Engineer: The target is antibiotic biosynthesis monooxygenase, a bacterial protein.
Target sequence: MNIPKALVRPTLFFGAALALIACHTNPGTQTPQKVRLAKVVIDSTQLESYKKILKEEIEASVQKEPGVLTLYAVFEKERPSHLTILEIYASEEAYQSHIKTPHFLKYKNGTAAMVKALELIDADPLIPGLKIK
Starting nanobody, numbered straight along the chain: QVQLQESGGGSVQAGGSLKLSCAASGRTFSIYSIGWFRQAPGQDREFVATITRKGSTYYADSVKGRFTISRDNAKNTGYLQMNSLKPEDTAVYYCAAILFSDDDYTVQDVYWGQGTQVTVSS

The two are predicted to dock like this:
């Protein structure tokens, strides 16, 4: 049973030798995370249409992109057309991939004329590993 | 600044077609994304379609496959071809010229046309 078969399974890794072509693109290499606040003011006459589009974008992003850790959007109770989105990406690379996705581009281009103001604030998380359960 | 004038609206039977035009005056049309929006009485103005300055197109789900947005930068004109029209497509249609910032992410300015009525009869 102590056959050097394990030694002759270089194929085990070739997948590796040959998979060196599949020296796969760098999977998210990023620490630290990319964290951002998006503060948005929406034209109140388009607010319900905006919410529908934003919801679809957020759901698609979280479902389809492992590198989108959260897009947590909240609307102010006293100013319903004012919202803040907490954006957390696993890396800068994950963010760059996200902004090229069909669902992000549909959101960006479909809501562009609804946005009255946008402020983007890069941020440092106090507890980087904290999760919303 | 850019000024926009829509044309091509009118009345049509369900299943019919219309082509809207959005003519821009006196401006560098090619730097704008062009959008079409619509508003029925008592409803929010809703997104219909947009075409970027580089020609990428995006559509609301309710019109995808039936409507086609295009642009002709040489004529400073955007177009919306509307096929297989339904009564629920009845609305005032607005053209928008949208200037994105240098990062191609945030909106600097939006300019609106005055609108053109589209009425689809059953």
């Amino acid at each position: 049973m102590n056959i050097p078969k394990a030694l002759v399974r270089p194929t085990l890794f070739f997948g590796a030798a040959l998979a060196l072509i599949a020296c796969h693109t760098n999977p998210g290499t990023q620490t630290p995370q990319k964290v951002r606040l998006a503060k948005v003011v929406i034209d109140s006459t388009q607010l319900e249409s905006y919410k529908k589009i934003l919801k679809e974008e957020i759901e698609a992003s979280v479902q389809k992109e492992p590198g989108v850790l959260t897009l947590y959007a909240v609307f102010e109770k006293e100013r319903p057309s004012h919202l803040t989105i907490l954006e957390i990406y696993a890396s800068e690379e994950a963010y760059q991939s996200h902004i090229k996705t069909p669902h992000f581009l549909k959101y960006k281009n479909g809501t562009a004329a609804m946005v009255k103001a946008l402020e983007l604030i890069d941020a440092d998380p106090l507890i980087p590993g904290l999760k919303i359960k | 600044q850019v000024q926009l004038q829509e044309s091509g609206g009118g009345s049509v039977q369900a299943g019919g077609s219309l082509k809207l035009s959005c003519a821009a005056s006196g401006r560098t049309f090619s730097i704008y994304s062009i959008g079409w929006f619509r508003q029925a009485p008592g409803q929010d103005r809703e997104f219909v379609a947009t075409i970027t300055r580089k020609g990428s197109t995006y559509y609301a789900d309710s019109v995808k496959g039936r409507f086609t947005i295009s642009r002709d930068n040489a004529k400073n004109t955007g177009y919306l071809q509307m096929n297989s029209l339904k009564p629920e497509d009845t609305a005032v249609y607005y053209c928008a010229a949208i200037l994105f910032s240098d990062d191609d992410y945030t909106v600097q300015d939006v300019y609106w046309g005055q609108g053109t009525q589209v009425t689809v009869s059953s």
No laboratory affinity measurements support the verdicts on binding given here; structures and outcomes alike are computed predictions. The first variant carries Y58R + V107T, made on the starting design. How does it fare?

Analyst: It is expected to reduce affinity by a large margin, so the starting design stays the best design so far. Y58 sits in CDR2, where its ring lies against the target's L105, K106 and N109. V107, in CDR3, rests on the target's A112. With both changed, the model no longer settles on a trustworthy placement, so the new contacts can't be read. A likely factor is the loss of the aromatic ring at 58, though the pair doesn't show which substitution does the harm.

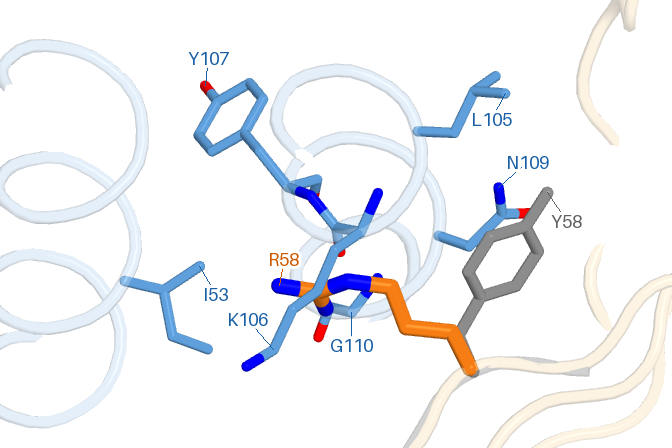
Y58R, with the old side chain gray, the new one orange and the target's I53, L105, K106, Y107, N109 and G110 blue, the variant being laid onto the earlier design's pose. The close-ups each come from a single predicted structure, whose polar contacts are dashed; some don't hold up in repeat predictions, and the text doesn't count them.

Engineer: Still on the starting design, take position 107 alone: V107->Y. What does a large aromatic do there?

Analyst: The variant is predicted to bind more weakly, and it is not carried forward. V107 had a small nonpolar contact with the target's A112; Y107 finds no lasting partner on the target. Nearby, the binder's Y105 now leans on the target's K108 and bonds to it through its backbone, while D104 gives up its own backbone hydrogen bond to that lysine. Tyrosine is probably too bulky for a spot that valine filled neatly.

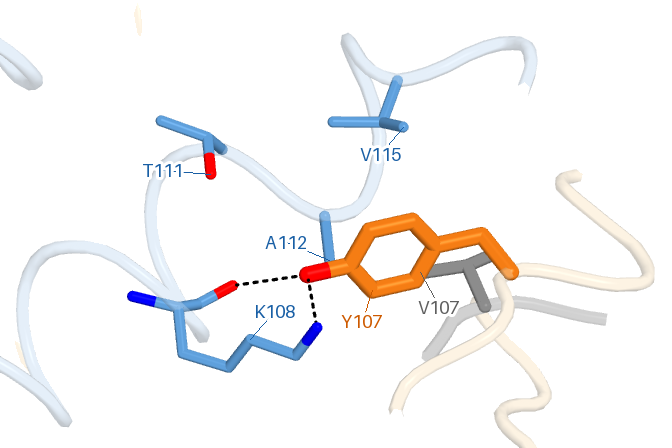
V107Y beside the target's K108, T111, A112 and V115.

Engineer: Next is Y105->G in CDR3, again on the starting design. Does removing a whole side chain matter?

Analyst: Hardly: predicted binding stays about level, and the starting design is kept. Y105 made a hydrogen bond to the target's R36 and lay against its F104. Glycine can do neither, but its backbone now bonds to the target's K108, replacing the similar bond that D104 made before. That exchange may be why so large a cut costs so little.

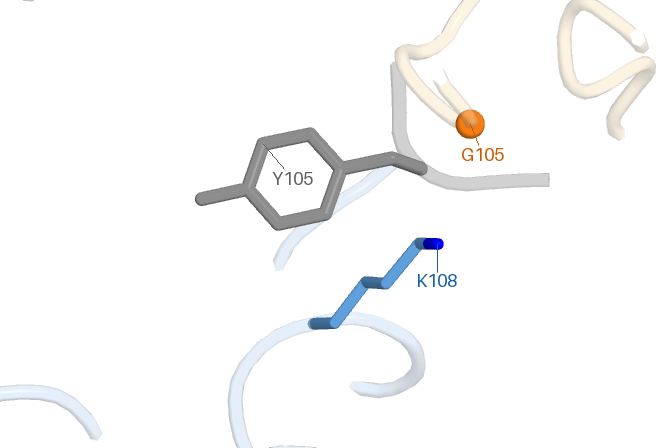
Y105G near the target's K108, with the old binder laid onto the new pose.

Engineer: Now F100->Y + V107->I, both in CDR3 and both on the starting design.

Analyst: This pair comes out far behind in the prediction, and the best design so far is unchanged. F100 lies over the target's K108 and A112, and V107 also touches A112. The variant's placement is too uncertain to say what Y100 or I107 touches. Tyrosine brings a polar hydroxyl to a ring that sits partly on nonpolar alanine, which may hurt, but the two substitutions can't be separated here.

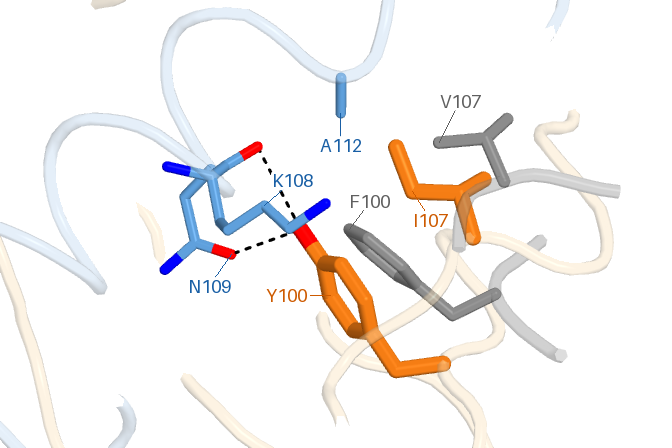
F100Y and V107I near the target's K108, N109 and A112.

Engineer: A broader set on the starting design: T50->N + Y58->I in CDR2, with I98->L + Y105->W in CDR3.

Analyst: Taken together, they are predicted to diminish binding severely, so none is kept. T50 touched the target's N109, Y58 covered L105, K106 and N109, I98 rested on A112 and A113, and Y105 reached R36 and F104. The model gives no dependable placement for the four replacements. As with Y58R, the ring at 58 is gone, and isoleucine, though greasy, is not flat and aromatic. That may contribute, but four simultaneous changes leave the blame shared.

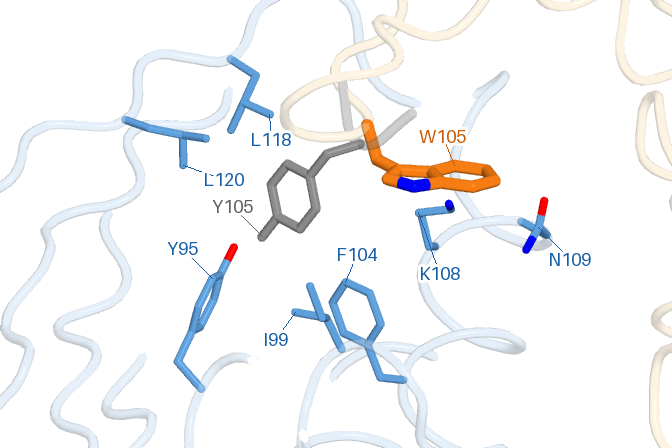
Y105W near the target's Y95, I99, F104, K108, N109, L118 and L120, with the variant laid onto the earlier design's pose.

Engineer: Another four on the starting design: Y58->D + Y59->H in CDR2, and Y105->V + V110->I in CDR3.

Analyst: The variant is expected to hurt badly, and the starting design remains in place. Y58 was a main contact with L105, K106 and N109 of the target; Y59 only grazed K106; Y105 met R36 and F104; V110 rested on A113. None of the new contacts can be read with confidence. Aspartate's negative charge might have suited the target's K106, yet it brings no visible rescue, perhaps because the ring is missing. The effects of the other three stay tangled with it.

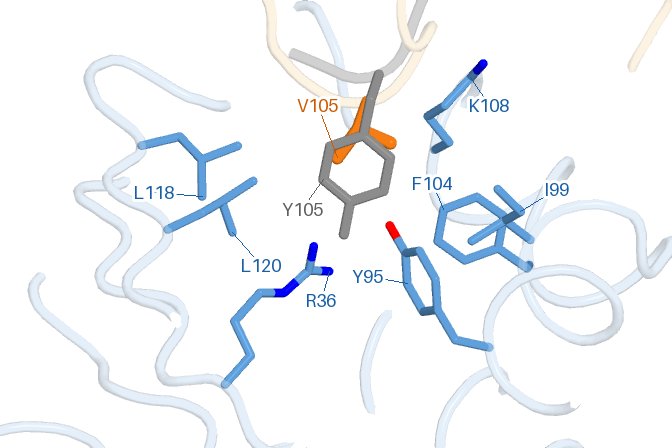
Y105V near the target's R36, Y95, I99, F104, K108, L118 and L120, with the variant laid onto the earlier design's pose.

Engineer: Two trims in CDR3, still on the starting design: I98->V + V110->A.

Analyst: The prediction puts this variant far behind, so neither trim is adopted. I98 lay against the target's A112 and A113, and V110 against A113, both nonpolar contacts. The resulting pose is unreliable, so their replacements can't be followed. Less nonpolar surface at 110 could weaken the hold on A113, but nothing here assigns the loss to one position.

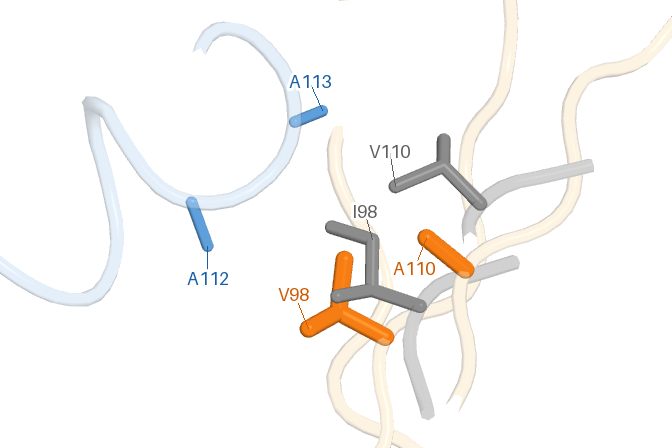
I98V and V110A near the target's A112 and A113.

Engineer: F100->Y now stands alone on the starting design. Is that one hydroxyl important?

Analyst: Apparently so: the substitution by itself is predicted to bind far more weakly, and F100 is kept. The phenylalanine covers the target's K108 and A112, whereas the tyrosine variant yields no placement worth trusting. Because the ring is retained, the added polarity is the likely problem. F100Y therefore seems enough to account for a large loss in the earlier pair with V107I, though it doesn't clear isoleucine at 107.

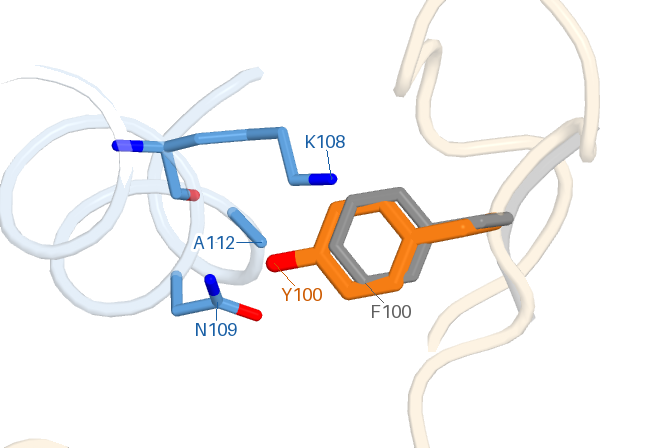
F100Y near the target's K108, N109 and A112, with the variant laid onto the earlier design's pose.

Engineer: A new combination on the starting design: R53->T + Y58->F in CDR2, Y105->G + V107->P in CDR3.

Analyst: This one is predicted to bind more tightly, and it becomes the best design so far. F58 keeps the old tyrosine's contacts with the target's L105, K106 and N109, and P107 keeps the touch on A112. G105 only brushes K108, and D104's backbone bond to that lysine is lost. Position 53 has no lasting contact before or after. Keeping a ring at 58 and a compact nonpolar residue at 107 fits the result, but the gain belongs to the set; only Y105G has been seen alone, and there it was about neutral.

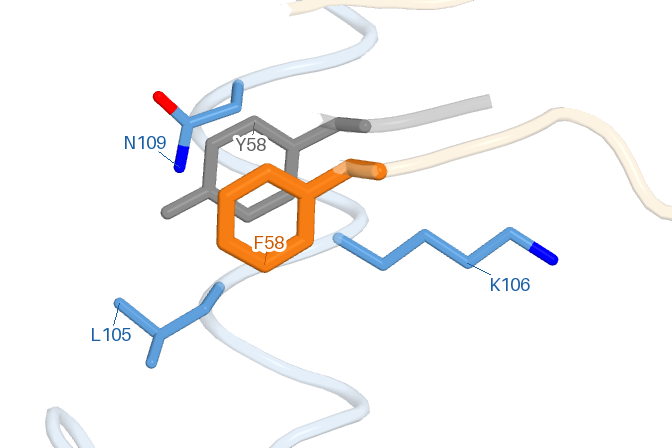
Y58F near the target's L105, K106 and N109.

Engineer: All four of those carry forward. On that design, what about D104->H + G105->D, neighbours in CDR3?

Analyst: The pair is expected to reduce affinity, so D104 and G105 stay. H104 has no lasting target contact, just as D104 had none in this design. D105 comes lightly against the target's Y95, I99 and K108, and the backbone of R45 gains a hydrogen bond to S49. Those are gains on paper, even with a negative charge near a lysine, so the contacts don't explain the drop.

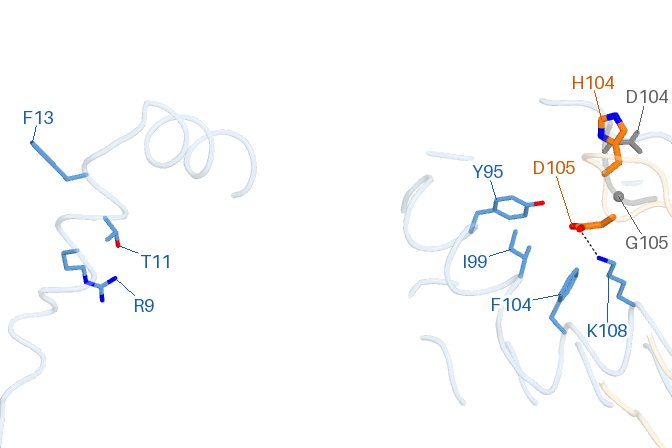
G105D and D104H near the target's R9, T11, F13, Y95, I99, F104 and K108.

Engineer: I98->L + F100->S comes next, on the same best design so far.

Analyst: It is predicted to diminish binding greatly and is set aside. I98 rested on the target's A112 and A113, F100 on K108 and A112, and with both replaced the model can't place the binder convincingly. Serine is small and polar, so it can't supply the broad nonpolar face that phenylalanine offered. That is the likelier source of trouble, though I98L isn't tested alone.

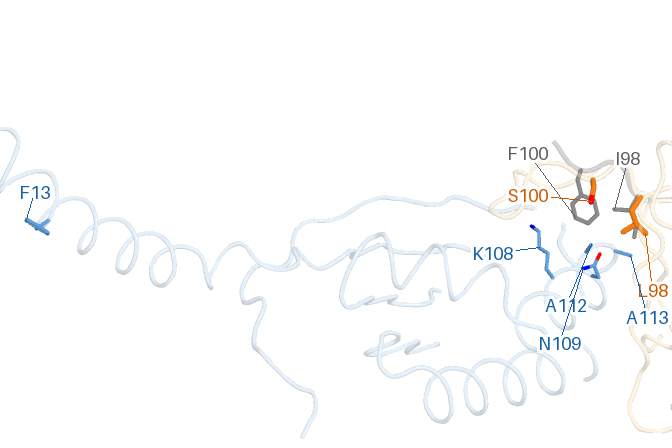
I98L and F100S near the target's F13, K108, N109, A112 and A113.

Engineer: Then Y59->F in CDR2 + D104->E in CDR3. The acid is kept, just longer.

Analyst: Even so, the variant comes out behind in the prediction, and the best design so far stands. F59 keeps only a light touch on the target's K106. E104 reaches much further than D104 did: it forms a salt bridge with R36, a hydrogen bond to Y95 and a contact with L120. Meanwhile R45 loses its backbone pairing with T45, and T106 leaves L118. Attractive new bonds thus coincide with a weaker prediction, and the contacts alone don't settle why.

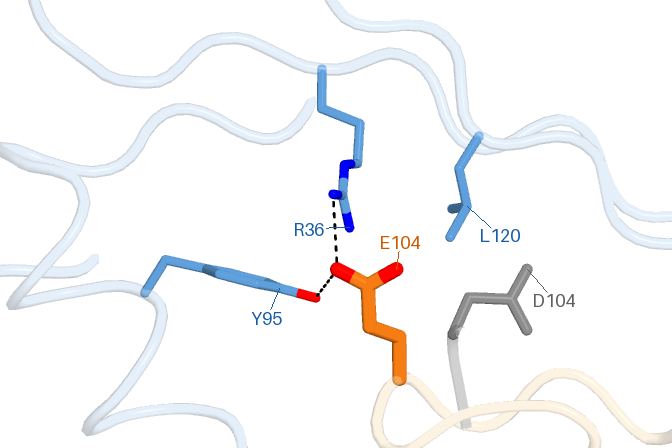
D104E near the target's R36, Y95 and L120, with the old binder laid onto the new pose.

Engineer: On the same design, F58->V + F100->S removes two rings at once, one in CDR2 and one in CDR3.

Analyst: Predicted binding falls sharply, so both phenylalanines remain. V58 still meets the target's L105 and K106 and adds P102, but loses N109. S100 has no lasting contact where F100 covered K108 and A112. The whole pose shifts: F37 moves from A113 to G110, and D44 leaves T45 and Q46 for a hydrogen bond to S49. Losing two aromatic surfaces probably loosens the original seating, though their shares can't be divided.

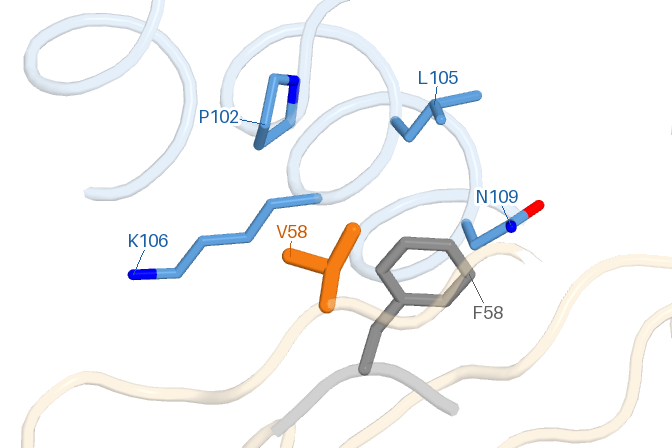
F58V near the target's P102, L105, K106 and N109.

Engineer: F100->L, alone, on the best design so far. Is a nonpolar side chain enough without the ring?

Analyst: Not by this prediction, which has the variant binding more weakly, though the loss is less drastic than with F100Y on the starting design. F100 stays. L100 makes only slight contact with the target's N109 and A112, where phenylalanine rested on K108 and A112. I98 also loses A112, while D104 gains L120. Leucine is nonpolar but lacks the flat ring, which may be why it covers this patch less well.

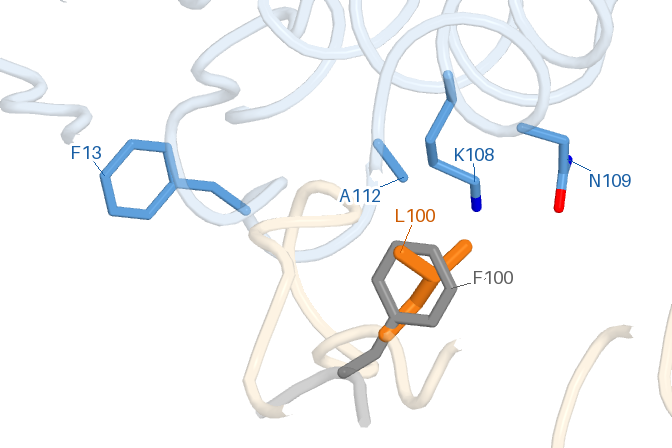
F100L near the target's F13, K108, N109 and A112.

Engineer: Four more on that design: I31->K in CDR1, T53->R in CDR2, and G105->Y + T106->S in CDR3. Two of them bring back starting residues.

Analyst: The set is expected to hurt, and it is not carried forward. Positions 31 and 53 have no lasting target contact in either version. Y105 now lies against the target's L120, but S106 has only a faint touch on L118, where T106 sat firmly. Serine lacks threonine's methyl group, so a weaker nonpolar contact is a reasonable suspicion. It remains only that, with four changes made together.

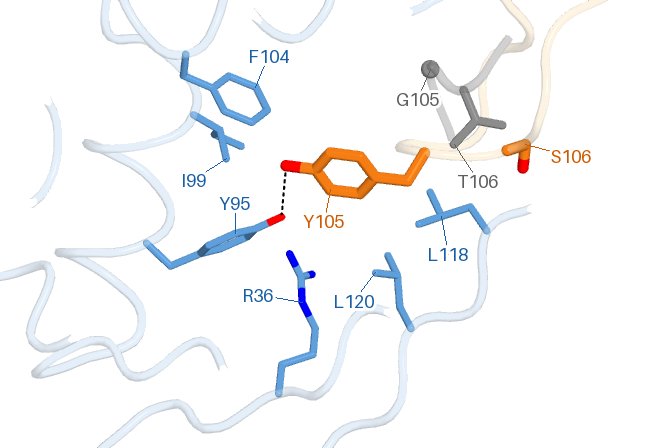
G105Y and T106S near the target's R36, Y95, I99, F104, L118 and L120, with the old binder laid onto the new pose.

Engineer: Now I98->A by itself, on the best design so far. That cuts a CDR3 side chain facing the target's helix.

Analyst: The substitution is predicted to boost binding, and this variant becomes the best design so far. I98 lay on the target's A112 and A113; A98 just grazes A112. Elsewhere, S33 gains a hydrogen bond to N109, T52 meets N109, and F58 reaches P102, while D44 gives up its bonds to the backbone of L47 and E48. The smaller side chain may let the neighbouring loops settle closer, an inference that fits these gains but isn't proved by them.

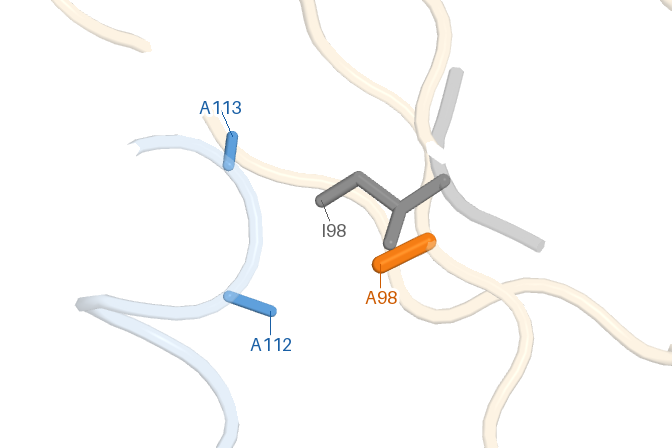
I98A near the target's A112 and A113.

Engineer: With A98 kept, the next variant is S56->I in CDR2 + D109->E in CDR3.

Analyst: It comes out ahead in the prediction, so both substitutions carry forward. Neither position has a lasting target contact before or after, and the one recorded change is a loss, T52 leaving the target's N109. Nothing at the interface explains the gain, and the pair doesn't show which residue matters.

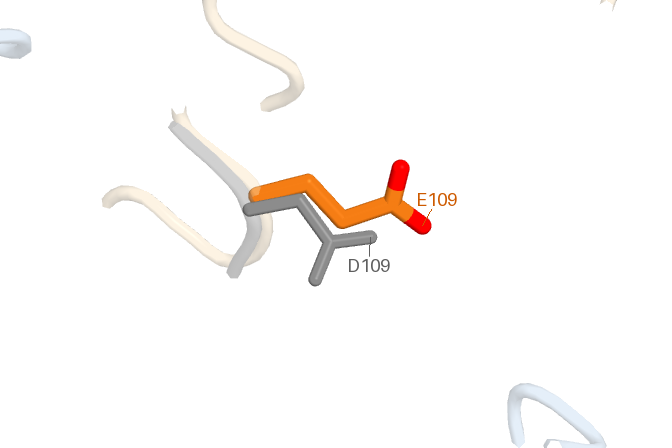
D109E, with no target residue close enough to be drawn.

Engineer: On that newest design, consider I31->K + T53->R + I56->S + A98->I. Three of these restore starting residues; K31 is the exception.

Analyst: The variant is predicted to bind more weakly, and the design before it stays in place. I98 regains its contacts with the target's A112 and A113, and D44 recovers Q46 and a bond to the backbone of E48. But S33 loses its hydrogen bond to N109, F37 loses M114, and F47 loses its backbone bond to S49. Restoring the larger side chain at 98 may undo the closer fit, in keeping with I98A alone, but the other three changes could contribute.

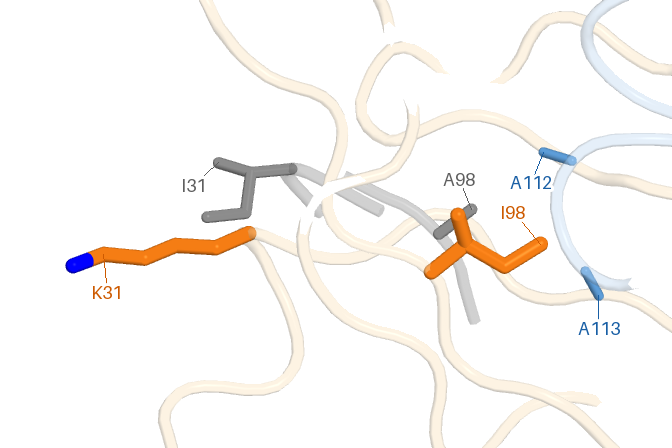
A98I and I31K near the target's A112 and A113.

Engineer: That was the last variant. Which design finishes best, and what does this target want from a binder?

Analyst: The best is the one with A98, I56 and E109 added to T53, F58, G105 and P107. It is predicted to bind far more tightly than the starting design, with a confidently modelled interface.
Final sequence: QVQLQESGGGSVQAGGSLKLSCAASGRTFSIYSIGWFRQAPGQDREFVATITTKGITFYADSVKGRFTISRDNAKNTGYLQMNSLKPEDTAVYYCAAALFSDDDGTPQEVYWGQGTQVTVSS

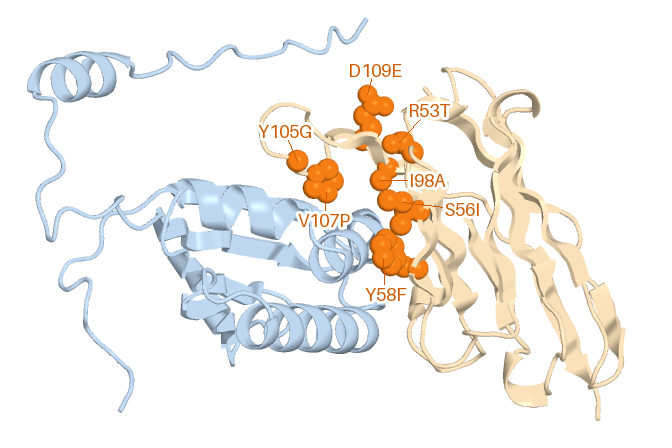
The whole final complex, with the target pale blue, the binder pale orange and the side chains that differ from the start shown as orange spheres.

Engineer: And the lessons, position by position?

Analyst: The predictions favor a binder that covers the target's helix from P102 to M114 with snug, mostly nonpolar contacts. Position 100 is the clearest case: keep phenylalanine. Tyrosine alone is predicted to cost a great deal and leucine alone a plain amount, while serine appears only in pairs that fall far behind. The site seems to want a ring without added polarity.

Position 58 also favors an aromatic. Phenylalanine belongs to a successful set, whereas arginine, isoleucine, aspartate and valine all sit in sets with large predicted losses. None was tried alone, so that lesson is strong but not isolated. At 98, small is better: alanine alone helps, despite touching less of the target. At 107, avoid tyrosine; proline is compatible with a better design, though its own share is unknown.

Keep V110 against A113 and T106 against L118, with more caution, since their replacements came only in losing combinations. Position 105 tolerates glycine, so a large side chain there isn't essential. Finally, don't judge a substitution by its new bonds alone: E104 gained a salt bridge in a variant predicted to be weaker, while I56 and E109 came with a gain that no direct contact explains.